User: An arginine sits on the loop that begins my target, a probable redox protein of the C_GCAxxG_C_C family from Rhodocyclales.

The target sequence: MDRHIHSAQSKAEEAFDGGLYCAESVVRALVGTSADADLLTRAATGFCSGMARTCGPCGALSGGIIGIGHVLGRAHAGKPVAAAYGAVQELIGEFERIFGARDCNRLLGCDLGSPEGQTIFREQQLHRRCREITALAAELATTAIARHLQPAEPAGA

The starting 67-residue minibinder: MIEILYLLRSGYREKIAADPDPDSPRSKRNQASLAIVERGIRAFEAGEDGDAAFARALRRLKALRAQ

Computed backbone of the complex, before any changes:
Amino acid sequence: MDRHIHSAQSKAEEAFDGGLYCAESVVRALVGTSADADLLTRAATGFCSGMARTCGPCGALSGGIIGIGHVLGRAHAGKPVAAAYGAVQELIGEFERIFGARDCNRLLGCDLGSPEGQTIFREQQLHRRCREITALAAELATTAIARHLQPAEPAGA
Amino acid sequence: MIEILYLLRSGYREKIAADPDPDSPRSKRNQASLAIVERGIRAFEAGEDGDAAFARALRRLKALRAQ
Repeated sequence: MDRHIHSAQSKAEEAFDGGLYCAESVVRALVGTSADADLLTRAATGFCSGMARTCGPCGALSGGIIGIGHVLGRAHAGKPVAAAYGAVQELIGEFERIFGARDCNRLLGCDLGSPEGQTIFREQQLHRRCREITALAAELATTAIARHLQPAEPAGA
Repeated sequence: MIEILYLLRSGYREKIAADPDPDSPRSKRNQASLAIVERGIRAFEAGEDGDAAFARALRRLKALRAQ
């Protein structure tokens, strides 16, 4: 390569450092300057903080799923879902292999919806862990998208 | 998302090299896909915005597959 590439990991770190939360940061990294970027970022807000501090799935994982949908998803009934589902399954599988869980409270060791969880988050500087997870989720989603843009090889390959 | 084009270039080159029949419909589709990807990479390396180059390559790849 003759030109330096800003990786999805770096873009997610920049967005997170700029004040976006985990799902928003991953979406911004994956959809970049596309015409849909602001719309998709707004769609991601409720997924941040483990679905708005309800101990749901990690927002970074949800942002990766939205970014996969941007490239591989469908807008009409009858169109195939196999490429999008395959990429999402790969993202989730790799995420859980690396981090051991998918839910916010299990990844952080605290419940962000409680006053005690907020104190733990601040005192242990868990935003740094969220930053790390956010950056890696963006990279994992990028890899999954690339693999699932290519046609699957026939059986016996 | 320009890094996806570099990953795709490597993947298509491998598929083309592994195909024993360069004239098969599958090999011809992979060759056409590689040309689209390489054109997008050349545009990026010449100074085009990487997201724009990726979006255009993606549209062309999708159009090719609709045939």

Where do they meet?

Advisor: The binder's three helices lie against the target's opening loop, including that Arg3, its helical surface around Val71 and Ala146, and its tail from Gln150 onward. All structures and outcomes here come from computation, so they are plausible but untested.

User: The first step makes the binder substitutions p.Phe44Tyr, p.Arg59Ala and p.Arg65Asn. Phe44 rests on target Arg3 and Ile5, its backbone hydrogen-bonding to Arg3. Arg59 has no stable partner, and Arg65 bonds to target Leu149's backbone. What happens?

Advisor: Predicted affinity is essentially unchanged, so the start remains the incumbent, the best design so far. Tyr44 keeps the ring's contacts and bonds to target His4's backbone, perhaps offsetting Asn65's lost bond.

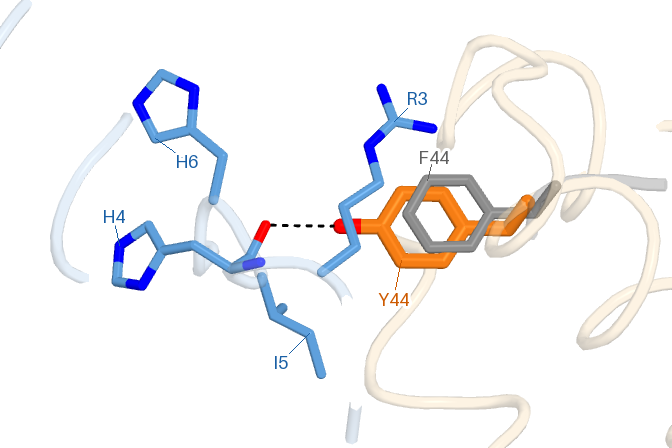
The substitution p.Phe44Tyr, old side chain gray and new orange, with target Arg3, His4, Ile5 and His6 in blue. The close-ups each come from a single predicted structure, whose polar contacts are dashed; the description keeps to bonds found in a majority of the models.

User: What about p.Ile2Val, p.Ala32Arg and p.Ser33Ala? Only Ile2 has a steady contact, with target Ile5.

Advisor: They are computed to be neutral and are not kept. Val2 only grazes Ile5 and binder Arg65 loses its bond, suggesting neither contact is decisive.

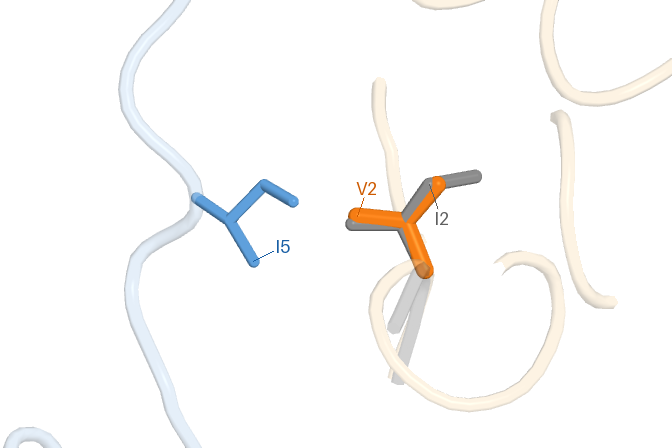
Binder p.Ile2Val beside target Ile5.

User: Next come p.Tyr12Asp, p.Glu48Arg and p.Phe54Leu. Tyr12 lies on target Gln150, Glu48's backbone bonds to target Arg3, and Phe54 covers target Val71 and Leu149.

Advisor: This variant is predicted to bind more weakly and is dropped. It has no reliable placement, so reasons are speculative: lost aromatic surface, or repulsion between the new arginine and target Arg3.

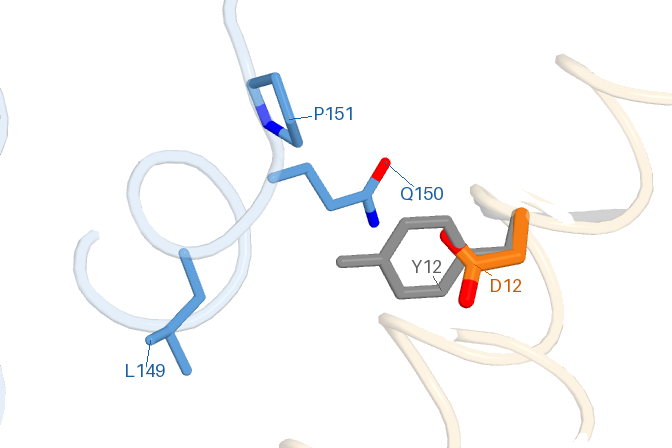
Binder p.Tyr12Asp, overlaid on the earlier pose, near target Leu149, Gln150 and Pro151.

User: And p.Leu8Phe with p.Lys15Val? Leu8 nestles against target Leu149 and Gln150, while Lys15 bonds to target Pro151's backbone.

Advisor: Predicted affinity is lower, and the incumbent stays. The binding geometry becomes uncertain. Phenylalanine may crowd the site, and valine has no side-chain hydrogen-bond donor.

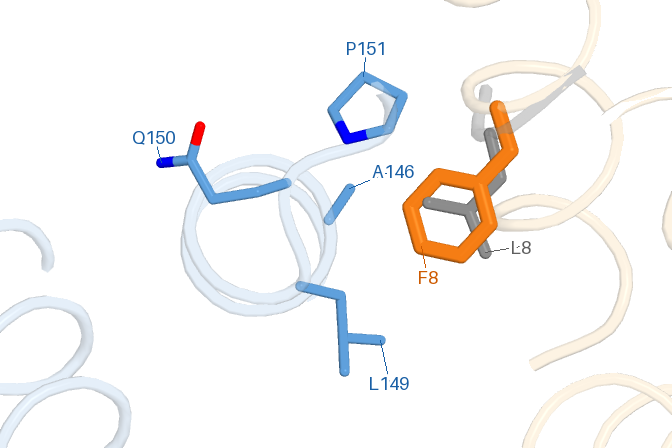
Binder p.Leu8Phe with target Ala146, Leu149, Gln150 and Pro151.

User: Consider p.Tyr6Val, p.Ala55Trp and p.Leu58Lys. Tyr6 touches target Met1 and Ile5, Ala55 has no lasting contact, and Leu58 meets target Val71 and Leu149.

Advisor: The combination is computed to be favorable and becomes the incumbent. Val6 retains Ile5, Trp55 reaches target His70 and Val71, and Lys58 keeps leucine's partners, presumably through its hydrocarbon stem. Binder Glu3 gains a salt bridge to target Lys11. Added buried surface may help.

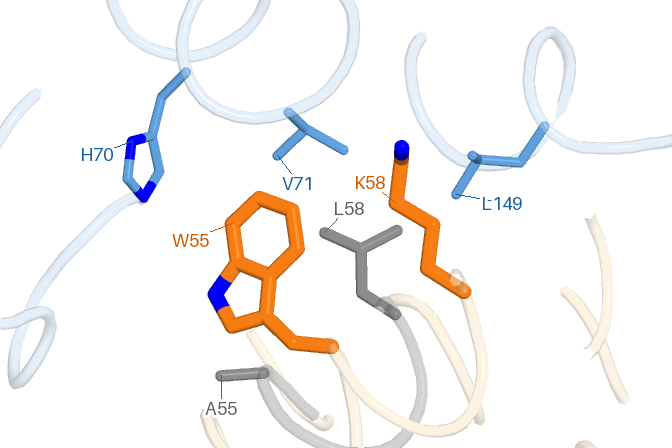
Binder p.Leu58Lys and p.Ala55Trp against target His70, Val71 and Leu149.

User: What if p.Trp55Ala and p.Lys58Leu reverse two of those, at the target's His70, Val71 and Leu149 patch?

Advisor: The reversal is predicted to weaken binding, so Trp55 and Lys58 stay. Ala55 falls short of the target, Leu58 holds only Leu149, and the Glu3 salt bridge disappears. The pair evidently contributes, though their shares remain unresolved.

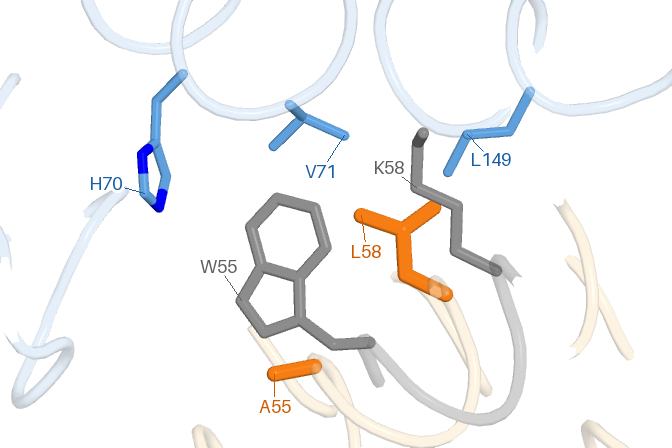
Binder p.Lys58Leu and p.Trp55Ala facing target His70, Val71 and Leu149.

User: How about p.Phe44Val and p.Arg65Met? Phe44 still holds target Arg3 and Ile5, and Arg65 now leans on target Pro151.

Advisor: They are computed to be unfavorable and are discarded. Met65 keeps Pro151, but Val44 loses its partners and binder Glu48's backbone releases Arg3. The ring probably helps seat the target's opening loop.

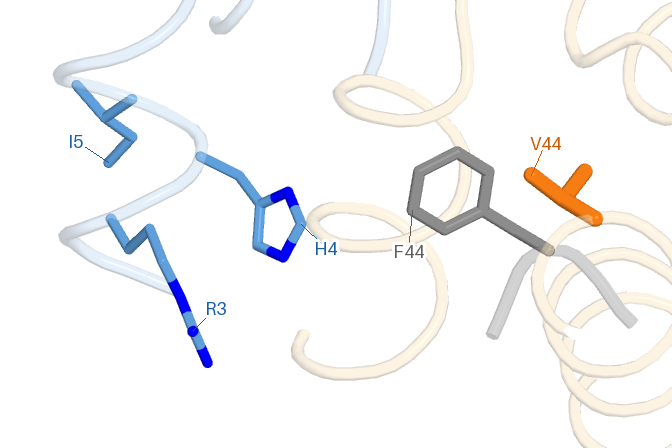
Binder p.Phe44Val near target Arg3, His4 and Ile5.

User: Now take p.Gly11Ala and p.Asp51Ser. Gly11 brushes target Gln150, and Asp51 bonds to target Ser34's backbone.

Advisor: This design is predicted to bind more tightly and takes over as incumbent. Ser51 hydrogen-bonds to Ser34, while binder Asp49 gains a bond to target Thr33 and binder Met1 meets target Val31. Ala11 still only skims Gln150, but may steady its own helix.

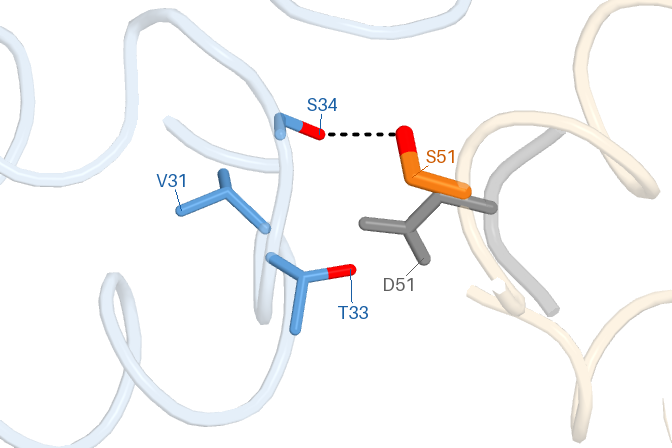
Binder p.Asp51Ser with target Val31, Thr33 and Ser34.

User: What do p.Phe44Leu and p.Glu45Leu do? Phe44 sits on target Arg3 and Ile5, and Glu45 lies near the similarly charged target Asp2.

Advisor: Predicted affinity is lower, so neither is retained. Leu45 removes the charge conflict but scarcely reaches target His4 and Ile5. Leu44 disengages, and binder Glu48 again loses Arg3, suggesting that hydrophobicity alone cannot replace the ring.

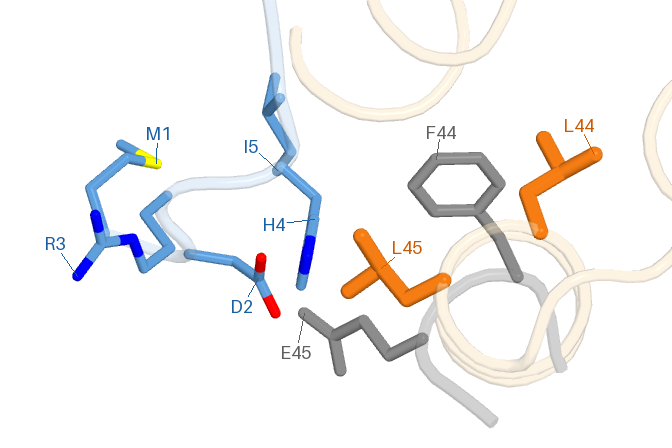
Binder p.Glu45Leu and p.Phe44Leu along target Met1 through Ile5.

User: Suppose we combine p.Leu8Phe, p.Tyr12Pro and p.Phe54Ala. Leu8 contacts target Ala146, Leu149 and Gln150; Tyr12 grazes target Gln150 and Pro151; Phe54 covers target Val71 and Leu149.

Advisor: The variant is predicted to bind far more weakly and is rejected. No dependable complex emerges. Proline could disrupt the first helix, alanine could leave a cavity, and Phe8 may fit poorly.

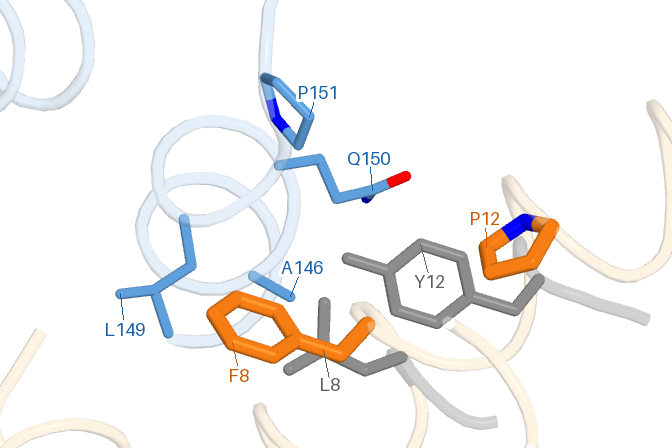
Binder p.Leu8Phe and p.Tyr12Pro, overlaid on the earlier pose, by target Ala146 and Leu149 through Pro151.

User: And p.Ser10Lys, p.Trp55His and p.Arg65Asn? Ser10 has no steady partner, Trp55 rests on target His70, and Arg65 bonds to target Leu149's backbone while touching Pro151.

Advisor: Predicted affinity holds about level, and the incumbent stands. His55 and Asn65 make only glancing contacts, but binder Lys58 gains a bond to target Val71's backbone, possibly compensating.

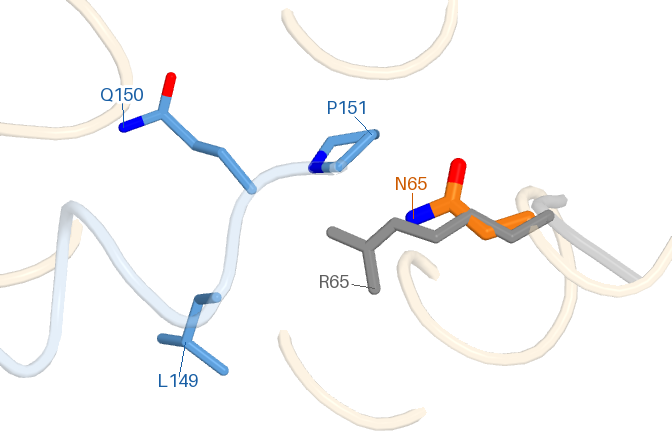
Binder p.Arg65Asn beside target Leu149, Gln150 and Pro151.

User: What of p.Leu7Arg and p.Leu8Gln? Leu7 lies on target Thr142 and Ala146, and Leu8 on target Ala146, Leu149 and Gln150.

Advisor: The pair is computed to be strongly unfavorable and is set aside. The binder has no convincing position, probably because burying polar groups against this largely nonpolar helix face is costly.

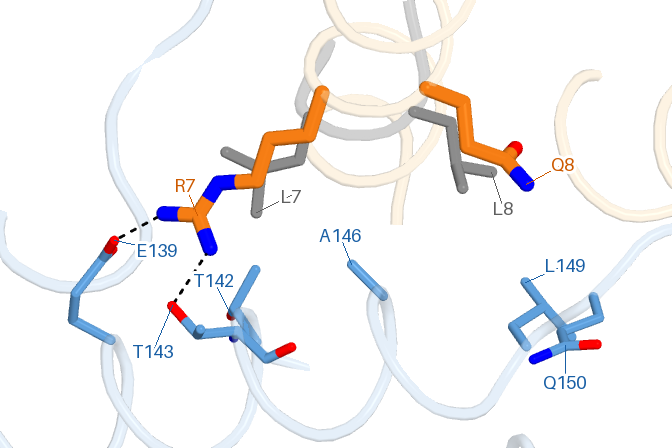
Binder p.Leu7Arg and p.Leu8Gln with target Thr142, Ala146, Leu149 and Gln150.

User: Then p.Leu8Ile and p.Arg26Lys? Leu8 has those same partners, and Arg26 lightly touches target Glu153.

Advisor: They are predicted to weaken binding, leaving the incumbent in place. Ile8 keeps leucine's partners and Lys26 forms a salt bridge with Glu153, so the contacts do not explain the loss.

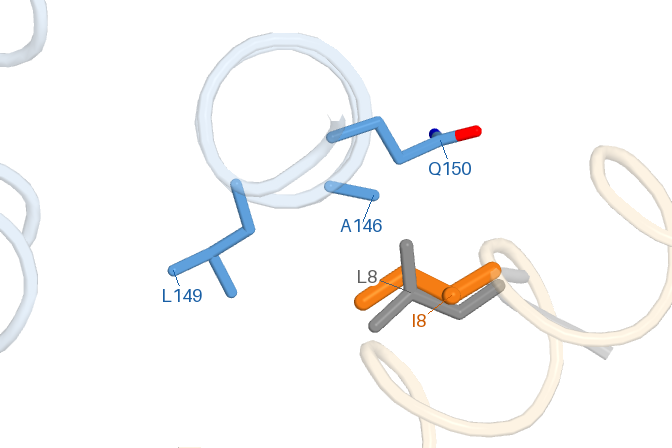
Binder p.Leu8Ile against target Ala146, Leu149 and Gln150.

User: Another step pairs p.Ser33Arg with p.Arg65Asp. Ser33 has no stable contact, while Arg65 engages target Leu149's backbone and Pro151.

Advisor: Predicted affinity is higher, making this the incumbent. Arg33 settles on Pro151, which Asp65 only brushes, and binder Tyr12 regains target Gln150. Relocating the positive charge may suit a tail that carries target Glu153.

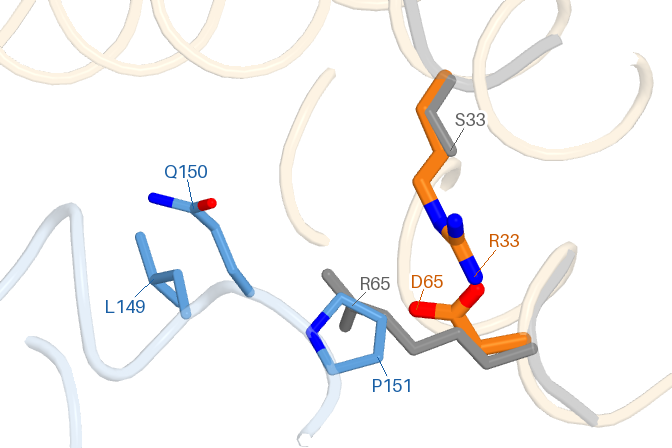
Binder p.Arg65Asp and p.Ser33Arg around target Leu149, Gln150 and Pro151.

User: How do p.Tyr12His, p.Lys15Arg and p.Asp23Gln fare? Tyr12 rests on target Gln150, Lys15 hydrogen-bonds to it, and Asp23 has no lasting partner.

Advisor: Together they are predicted to strengthen binding and are carried forward. His12 both touches and hydrogen-bonds to Gln150; Arg15 bonds to its backbone and meets target Ala152. Binder Arg29 and Arg33 form salt bridges with target Glu153. This polar network plausibly secures the tail.

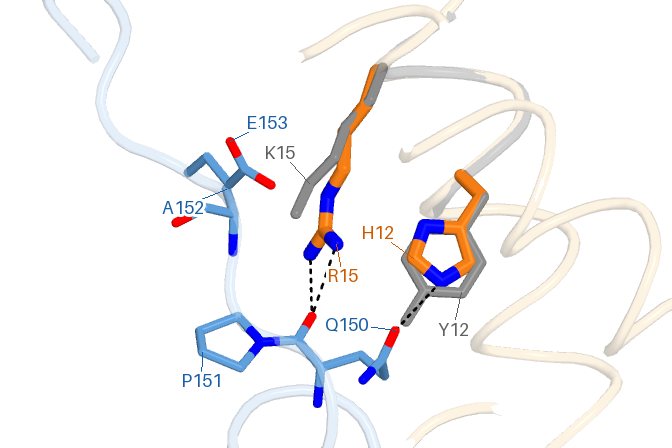
Binder p.Lys15Arg and p.Tyr12His with target Gln150, Pro151, Ala152 and Glu153.

User: And p.Leu7Ser with p.Gly47Gln? Leu7 contacts target Thr142 and Ala146, and Gly47's backbone bonds to target Arg3.

Advisor: Predicted affinity is much lower, so both are dropped. No trustworthy arrangement is found. Serine may sacrifice nonpolar packing, while glutamine may strain a loop that relies on glycine's flexibility.

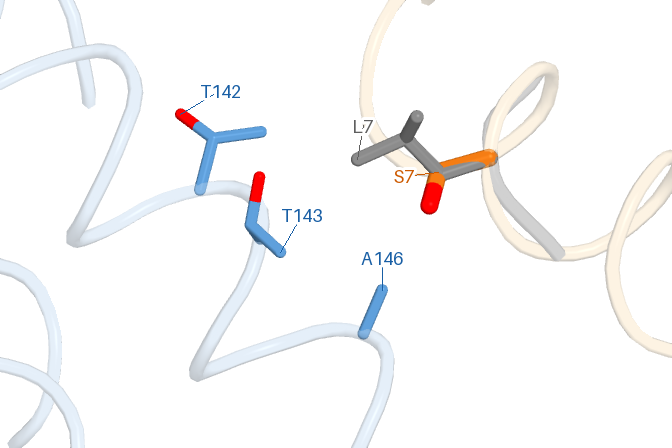
Binder p.Leu7Ser, overlaid on the earlier pose, near target Thr142, Thr143 and Ala146.

User: Which design comes out best overall?

Advisor: The incumbent that acquires His12, Arg15 and Gln23 has a confidently modelled interface and is predicted to bind far more tightly than the start.

Its sequence: MIEILVLLRSAHRERIAADPDPQSPRSKRNQARLAIVERGIRAFEAGEDGSAAFWRAKRRLKALDAQ

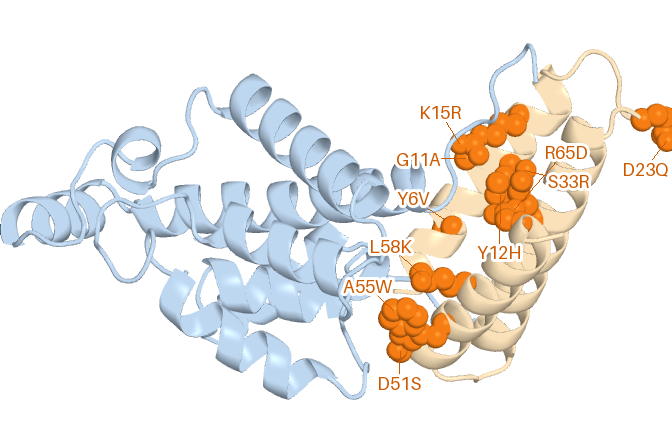
The final complex, target pale blue and binder pale orange, with side chains that differ from the start as orange spheres.

User: So what does this target want?

Advisor: The predictions favor leucines at binder positions 7 and 8, against the target helix around Ala146, and an aromatic ring at 44, with backbone bonds from the neighboring loop to target Arg3. On target His70, Val71 and Leu149, they favor Phe54 with the Trp55 and Lys58 pair, although His55 appears tolerable. At the target's tail, they favor hydrogen-bonding residues at binder 12 and 15 for Gln150, and arginines at 29 and 33 for Glu153.

They disfavor polar residues at binder 7 and 8, phenylalanine or isoleucine at 8, aliphatic residues at 44, smaller ones at 54, aspartate or proline at 12, and replacing Gly47. Every step combines substitutions, so each individual preference remains an inference.